Biochemist: The target is the DNA-binding protein HU from Bacteroidales.

Target sequence: MNNKEFISELSRRFVYTNKDTTQLVSSVISIMTQQLQDGNTVAIQGFGTFEVRKKLERISINPATQQRMLIPPKLVLTYKPSAILKEKFK

Starting minibinder: SPSLFDILAKLSPEELEELAKEYNDLADELAKELEEEGDDDEMEIKISLIRIFAKWIKQMAEIKKEANQ

Backbone model:
């Protein structure tokens, strides 16, 4: 099941309480985290696009010691809001 | 088909504010754990997502308050 199908299935349940809505949002966040960690792009209609980029291992100079330092690879979240969302929230 | 925005839009401004606070509190707790554990890319992604969602929810609450007369 892809993210769109899962979100649509959750949304078809028409009876929500505050606790049910919290569980739904938390489930969406968990699924998005897993998808992004797996290298997939996540697009949520009306909100925008999420992408994780891998910053590669690199070498830098420690300014205090002048020694070369190995900077390990790291995952970085990128979020691009939709034009619709930017208009709604300014 | 209803979107995530449509689901959240059913909540009152007060409910949205409470939800945003709950997610910000959760993000603060996770950030403290991350600080203690060091690098954890999965946790950093999760914290970032939670804070973005909390901001969306809070902004929705503000818009709904302004729309009510």
């Amino acid at each position: 099941m892809n993210n769109k199908e899962f979100i649509s299935e959750l949304s078809r349940r028409f009876v929500y309480t505050n606790k049910d809505t919290t569980q739904l949002v938390s489930s969406v966040i968990s699924i998005m985290t897993q998808q992004l960690q797996d290298g997939n792009t996540v697009a949520i209609q009306g909100f925008g696009t999420f992408e994780v980029r891998k910053k590669l291992e690199r070498i830098s100079i420690n300014p205090a010691t002048q020694q070369r330092m190995l900077i390990p690879p790291k995952l970085v979240l990128t979020y691009k809001p939709s034009a619709i969302l930017k208009e709604k929230f300014k | 088909s209803p979107s995530l925005f449509d689901i959240l839009a059913k909540l009152s401004p007060e409910e949205l504010e409470e939800l945003a606070k709950e997610y910000n509190d959760l993000a603060d707790e996770l950030a403290k754990e991350l600080e203690e554990e060091g690098d954890d890319d999965e946790m950093e992604i999760k914290i970032s997502l939670i804070r973005i969602f909390a901001k969306w929810i809070k902004q929705m609450a503000e818009i709904k308050k302004e729309a009510n007369q």

All structures here are predicted, and the binding outcomes are computed from them rather than measured.

Does the binder replacement I50S leave binding unchanged?

Structural biologist: No, predicted binding goes up. Ile50, in helix 3, rests against target Ile29, which the smaller serine only grazes. That hardly explains the gain, though binder Phe5 and Ile45 now reach target Lys88 and Gln37, respectively. This design becomes the parent.

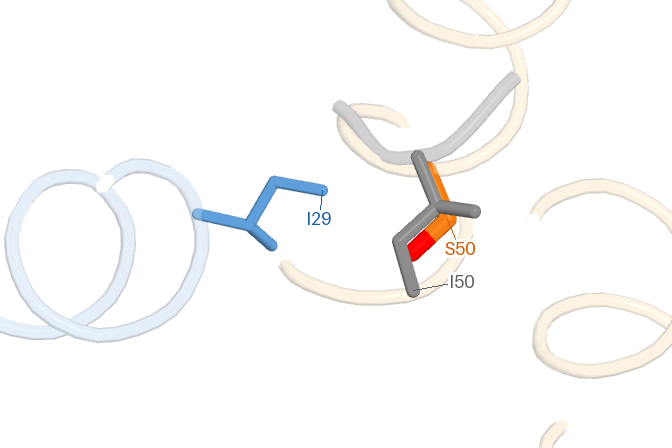
I50S beside target Ile29, with the old side chain gray, the new one orange and target residues blue. Dashes in these pictures mark polar contacts in a single prediction; the discussion ignores those that don't recur across predictions.

Biochemist: If we introduce L4S and Y23W, should we expect improvement?

Structural biologist: No, expect a steep decline, with no reliable placement on the target. Binder Leu4 contacts target Leu24 and Phe47, while Tyr23 hydrogen-bonds to target Thr22 and Ser26. Serine gives up hydrophobic surface and tryptophan lacks the hydroxyl, so either could hurt.

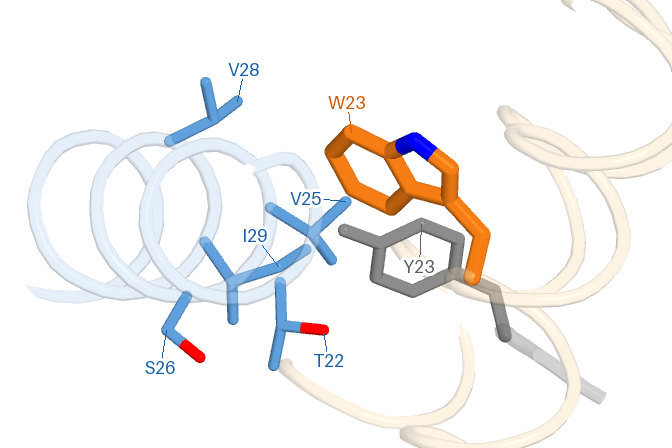
Y23W with target Thr22, Val25, Ser26 and Ile29.

Biochemist: What do L49A and M60I do to affinity?

Structural biologist: They sharply reduce predicted affinity and leave the docking uncertain. Binder Leu49 nestles among target Ile29, Met32, Leu36, Phe50 and Leu77, whereas Met60 just brushes target Phe89. Alanine plausibly leaves a cavity, although neither replacement is isolated.

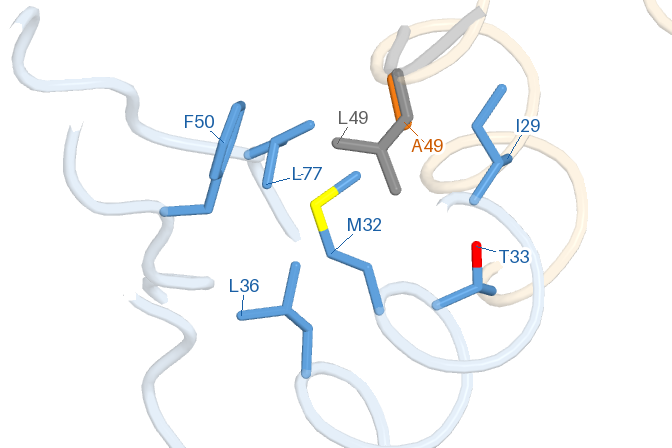
L49A among target Ile29, Met32, Leu36, Phe50 and Leu77.

Biochemist: Is the W56F design a better binder than the parent?

Structural biologist: No, it is predicted to be poorer. Trp56, in helix 3, lies against target Phe47, Phe50, Tyr79 and Leu85 and hydrogen-bonds to Tyr79. Phenylalanine cannot form that bond. It gains target Phe89 but loses Phe50 and Tyr79, probably a bad trade.

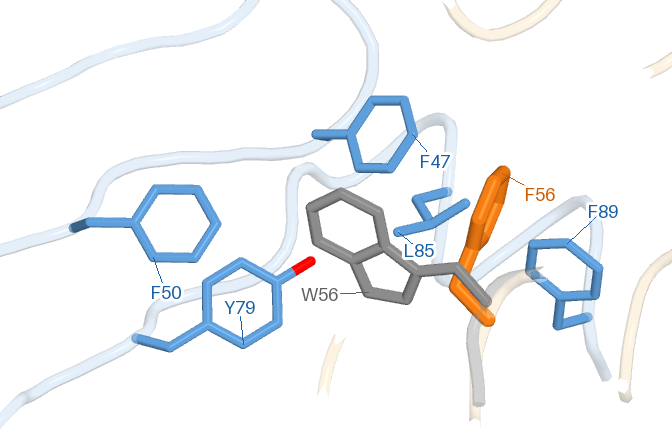
W56F with target Phe47, Phe50, Tyr79, Leu85 and Phe89.

Biochemist: Is the binder worse after I52A and W56F?

Structural biologist: Yes, much worse in the prediction, with no dependable bound arrangement. Binder Ile52 and Trp56 both touch target Phe50 and Tyr79, so shrinking both may leave those rings uncovered.

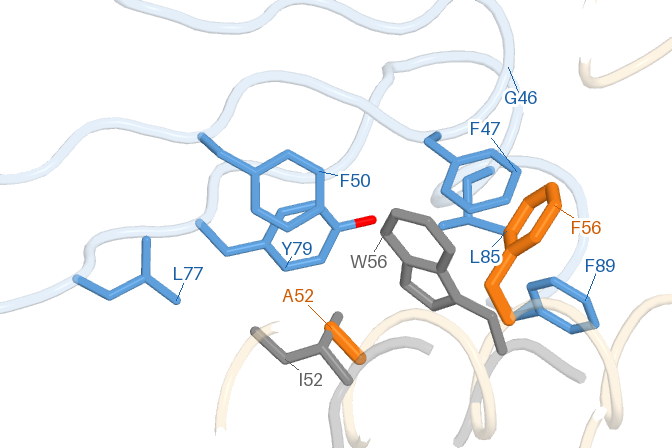
I52A and W56F near target Phe47, Phe50 and Tyr79.

Biochemist: Does I52L leave binding unchanged?

Structural biologist: No, modelled binding goes down. Leucine keeps target Tyr79 but loses Phe50. It matches isoleucine in size, which suggests that where the side chain branches matters here.

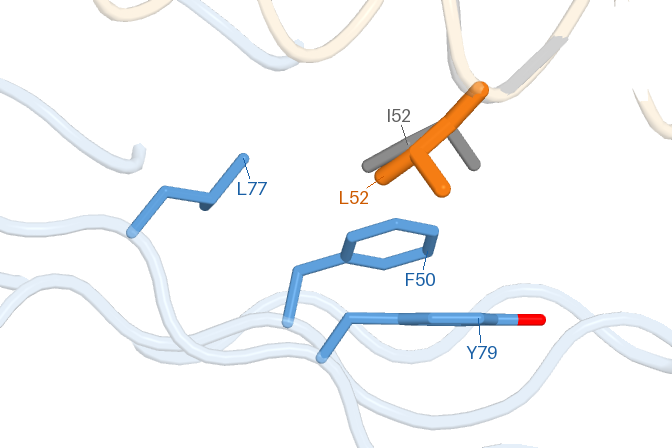
I52L with target Phe50, Leu77 and Tyr79.

Biochemist: Should we expect improvement from Y23F, S48K, L49P and W56F?

Structural biologist: No, expect a large decline, and the binder shifts position. Its Lys48 meets target Leu77, but Phe23 and Phe56 lack their predecessors' hydrogen bonds, and Pro49 retains only target Phe50 and Leu77. Proline may also distort helix 3.

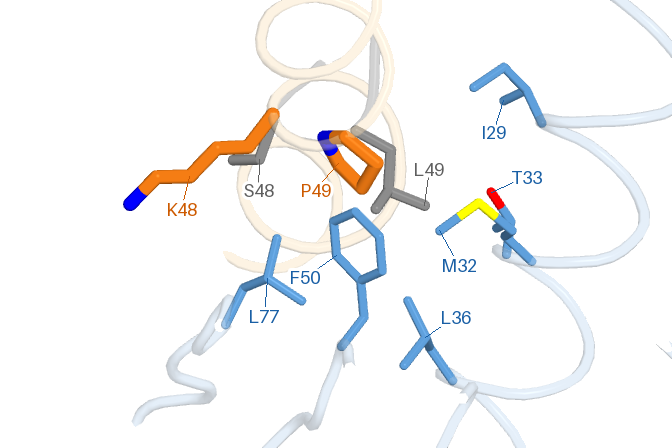
L49P and S48K with target Met32, Leu36, Phe50 and Leu77.

Biochemist: What does L8H do to affinity?

Structural biologist: It leaves predicted affinity about the same, so the parent stays. Leu8, in helix 1, only skims target Thr21, Val25 and Phe47, and histidine makes no lasting contact. There seems to be little to lose here.

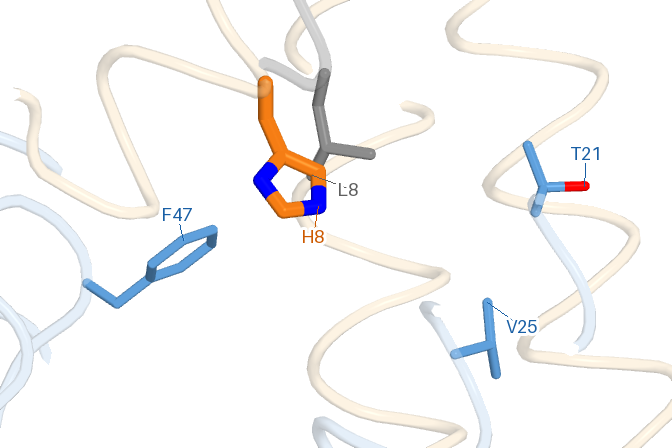
L8H near target Thr21, Val25 and Phe47.

Biochemist: Is the design with W56I and Q59K better than the parent?

Structural biologist: Yes, it is predicted to be far better and becomes the parent. Binder Ile56 gives up the hydrogen bond and target Phe50, but keeps Phe47, Tyr79 and Leu85 and adds Phe89. Binder Lys59 touches Phe89 as glutamine does, and Asp41 gains a salt bridge to target Lys54. A compact hydrophobe may seat the helix better, but either replacement could be responsible.

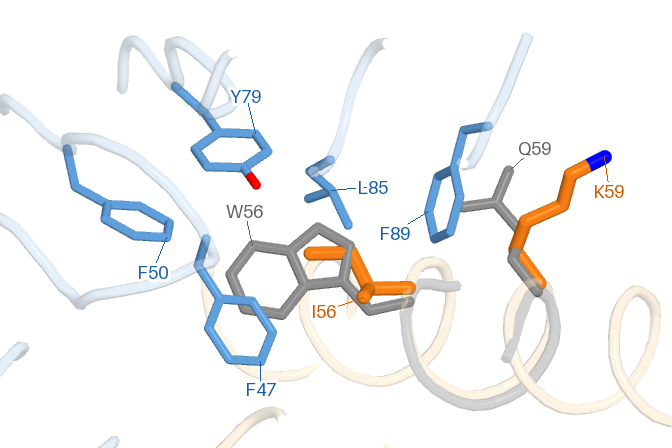
W56I and Q59K with target Phe47, Tyr79, Leu85 and Phe89.

Biochemist: Is the binder worse after I63F?

Structural biologist: No, computed binding is about the same, and the parent stays. This helix 3 position swaps target Phe89 for Lys88, apparently an even exchange.

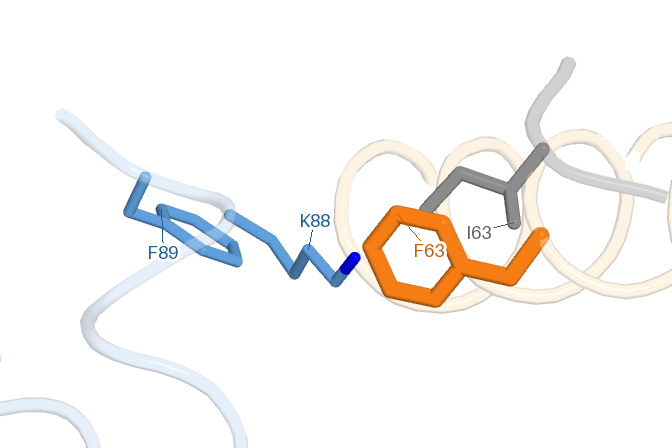
I63F beside target Lys88 and Phe89.

Biochemist: Do I45K, K46L, S50L and I52K leave binding unchanged?

Structural biologist: No, predicted binding falls steeply, and no convincing complex emerges. Binder Lys46 and Ser50 scarcely reach the target, but Ile45 meets target Leu36, Val52 and Leu75, and Ile52 covers target Phe50 and Tyr79. Burying lysine charges in those greasy patches is probably costly.

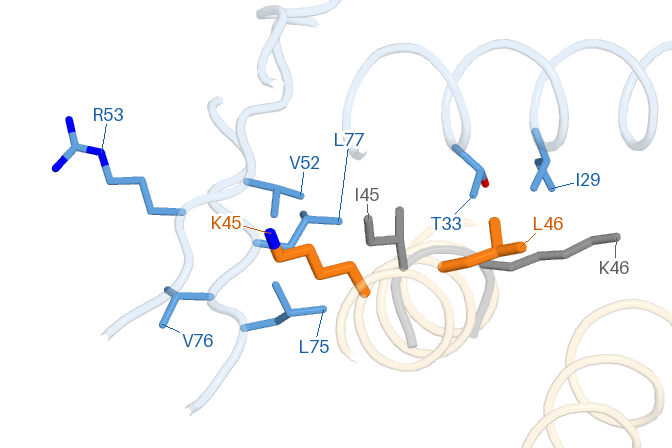
I45K and K46L laid onto the parent's pose, near target Ile29, Thr33, Val52 and Leu75.

Biochemist: If we introduce L4I, S50L, I52K and K59A, should the binder improve?

Structural biologist: No, expect a large decline, again without a trustworthy placement. Lysine facing target Phe50 and Tyr79 is a suspect, but S50L also recurs. The other replacements could disturb contacts with target Leu24, Val28, Phe47 and Phe89.

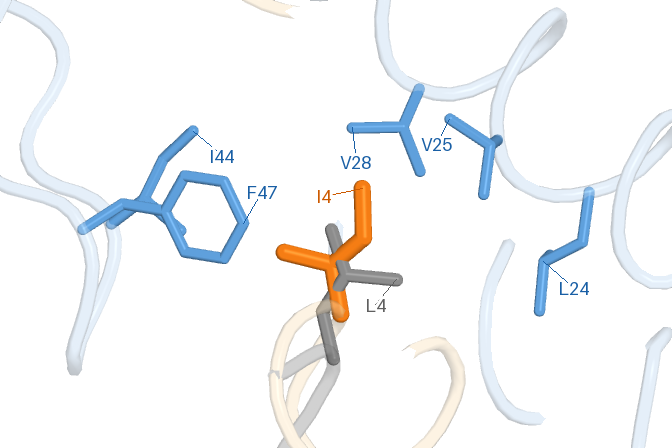
L4I with target Leu24, Val28 and Phe47.

Biochemist: What do L34E and I63F do to affinity?

Structural biologist: They reduce predicted affinity. Position 63 loses target Phe89, and the salt bridge to target Lys54 disappears. Since I63F alone is neutral, suspicion falls on L34E in helix 2. Neither residue there holds the target, so any effect is presumably indirect.

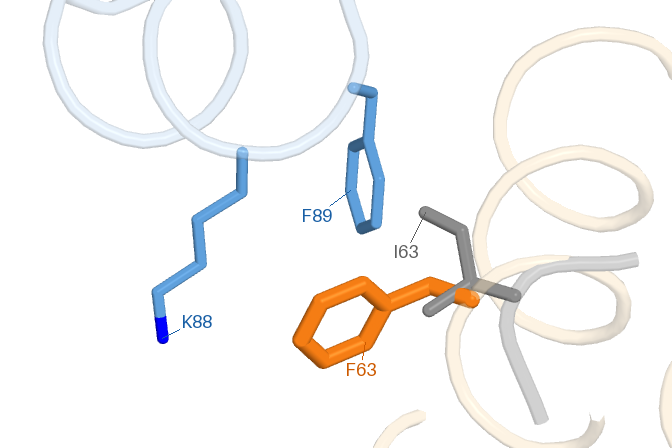
I63F with target Lys88 and Phe89.

Biochemist: Is the design with D6E and P13A a better binder?

Structural biologist: No, it is predicted to be on par with the parent, which stays. These positions, in helices 1 and 2, make no persistent target contact before or after.

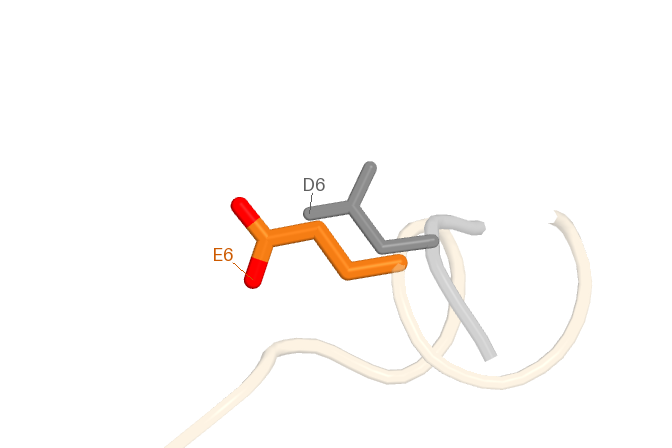
D6E, with no target residue close enough to draw.

Biochemist: Is the binder worse after Y23L, S48A, I63F and E66K?

Structural biologist: No, it is predicted to bind better and becomes the parent. Binder Leu23 keeps target Val25 while shedding tyrosine's hydrogen bonds. Ala48 still grazes target Leu77, Phe63 keeps target Phe89, and Lys66 stays off the interface. Elsewhere, binder Ser3, Phe5 and Phe53 gain target Gln45, Gly46 and Phe50, respectively. The overall fit may improve, but no single replacement can take the credit.

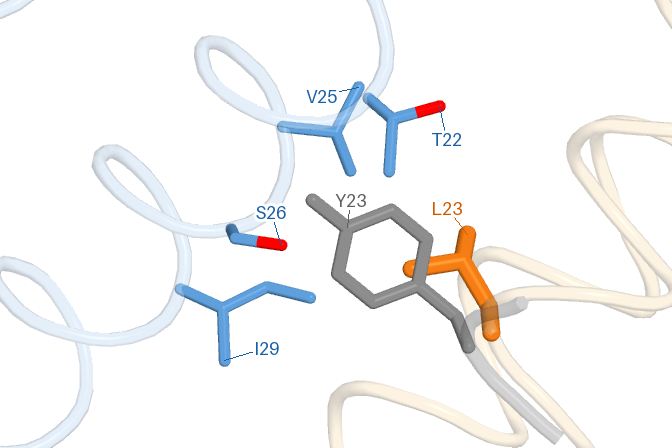
Y23L with target Thr22, Val25, Ser26 and Ile29.

Biochemist: Do I7V, L19Y, D41R and K46H leave binding unchanged?

Structural biologist: No, modelled binding drops greatly. Binder Tyr19 and Arg41 gain hydrogen bonds, but arginine puts a positive charge beside target Lys54 in place of the salt bridge, a likely penalty. Val7 trades target Tyr16 and Leu24 for Thr21, while binder position 46 remains peripheral.

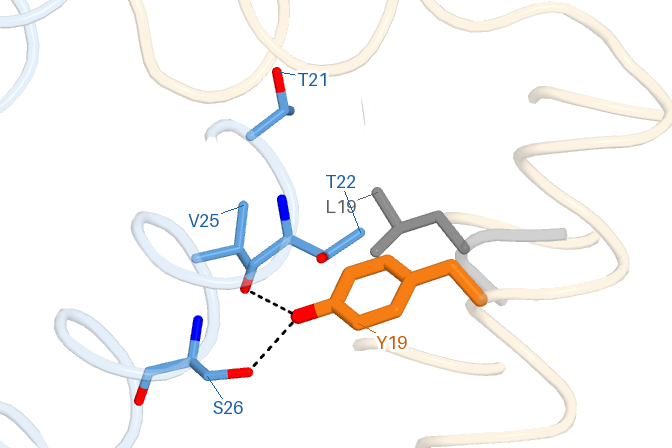
L19Y near target Thr21, Thr22, Val25 and Ser26.

Biochemist: Should we expect improvement from L8M and I56F?

Structural biologist: No, expect a large decline. In this parent Leu8 reaches target Phe47, which methionine loses. Phe56 gains target Phe89 but again misses Tyr79. Both losses may contribute.

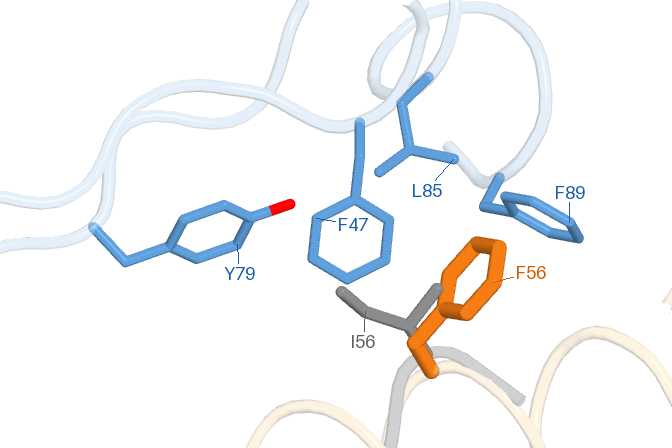
I56F with target Phe47, Tyr79, Leu85 and Phe89.

Biochemist: What does L4E do to affinity?

Structural biologist: It greatly reduces predicted affinity. Glutamate in helix 1 stays against target Leu24 and Val28 but loses Phe47. These nonpolar neighbors probably offer little compensation for stripping water from its charge.

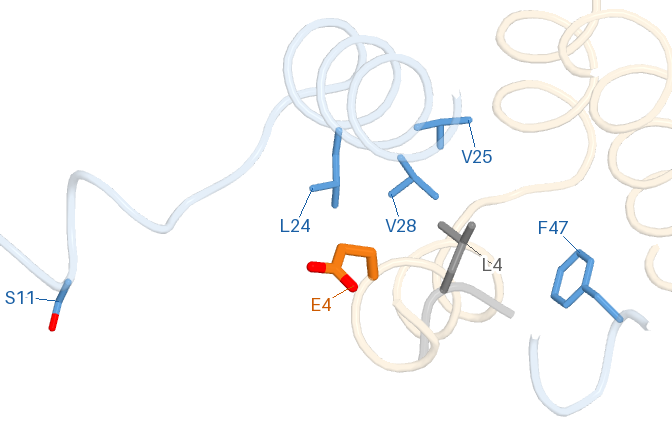
L4E with target Leu24, Val28 and Phe47.

Biochemist: Which design is best overall?

Structural biologist: The one carrying Y23L, S48A, I50S, W56I, Q59K, I63F and E66K, predicted to bind far better than the start, with a confidently modelled interface.

Its sequence is: SPSLFDILAKLSPEELEELAKELNDLADELAKELEEEGDDDEMEIKIALSRIFAKIIKKMAEFKKKANQ

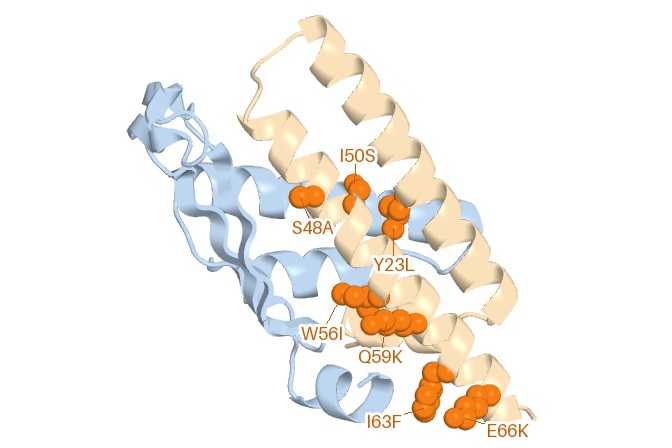
The whole final complex, with the target pale blue, the binder pale orange and side chains differing from the start as orange spheres.

Biochemist: What does this target want from a binder?

Structural biologist: The predictions favor a closely fitted hydrophobic face. On helix 3, Ile45, Leu49 and Phe53 cover the patch around target Ile29, Met32, Leu36 and Phe50. Isoleucine at binder position 52 spans target Phe50 and Tyr79, and at 56, accompanied by Lys59, it joins target Phe47, Tyr79 and Leu85. On helix 1, Leu4, Phe5 and Leu8 gather around target Phe47. An acidic residue at binder position 41 complements target Lys54, serine is preferred to isoleucine at 50, and the hydrogen bonds from 23 and 56 appear dispensable.

The predictions disfavor glutamate at binder position 4, leucine at 52 and phenylalanine at 56. Less certainly, because the replacements come in groups, they argue against lysine at 45 or 52, alanine or proline at 49, and a positive charge at 41.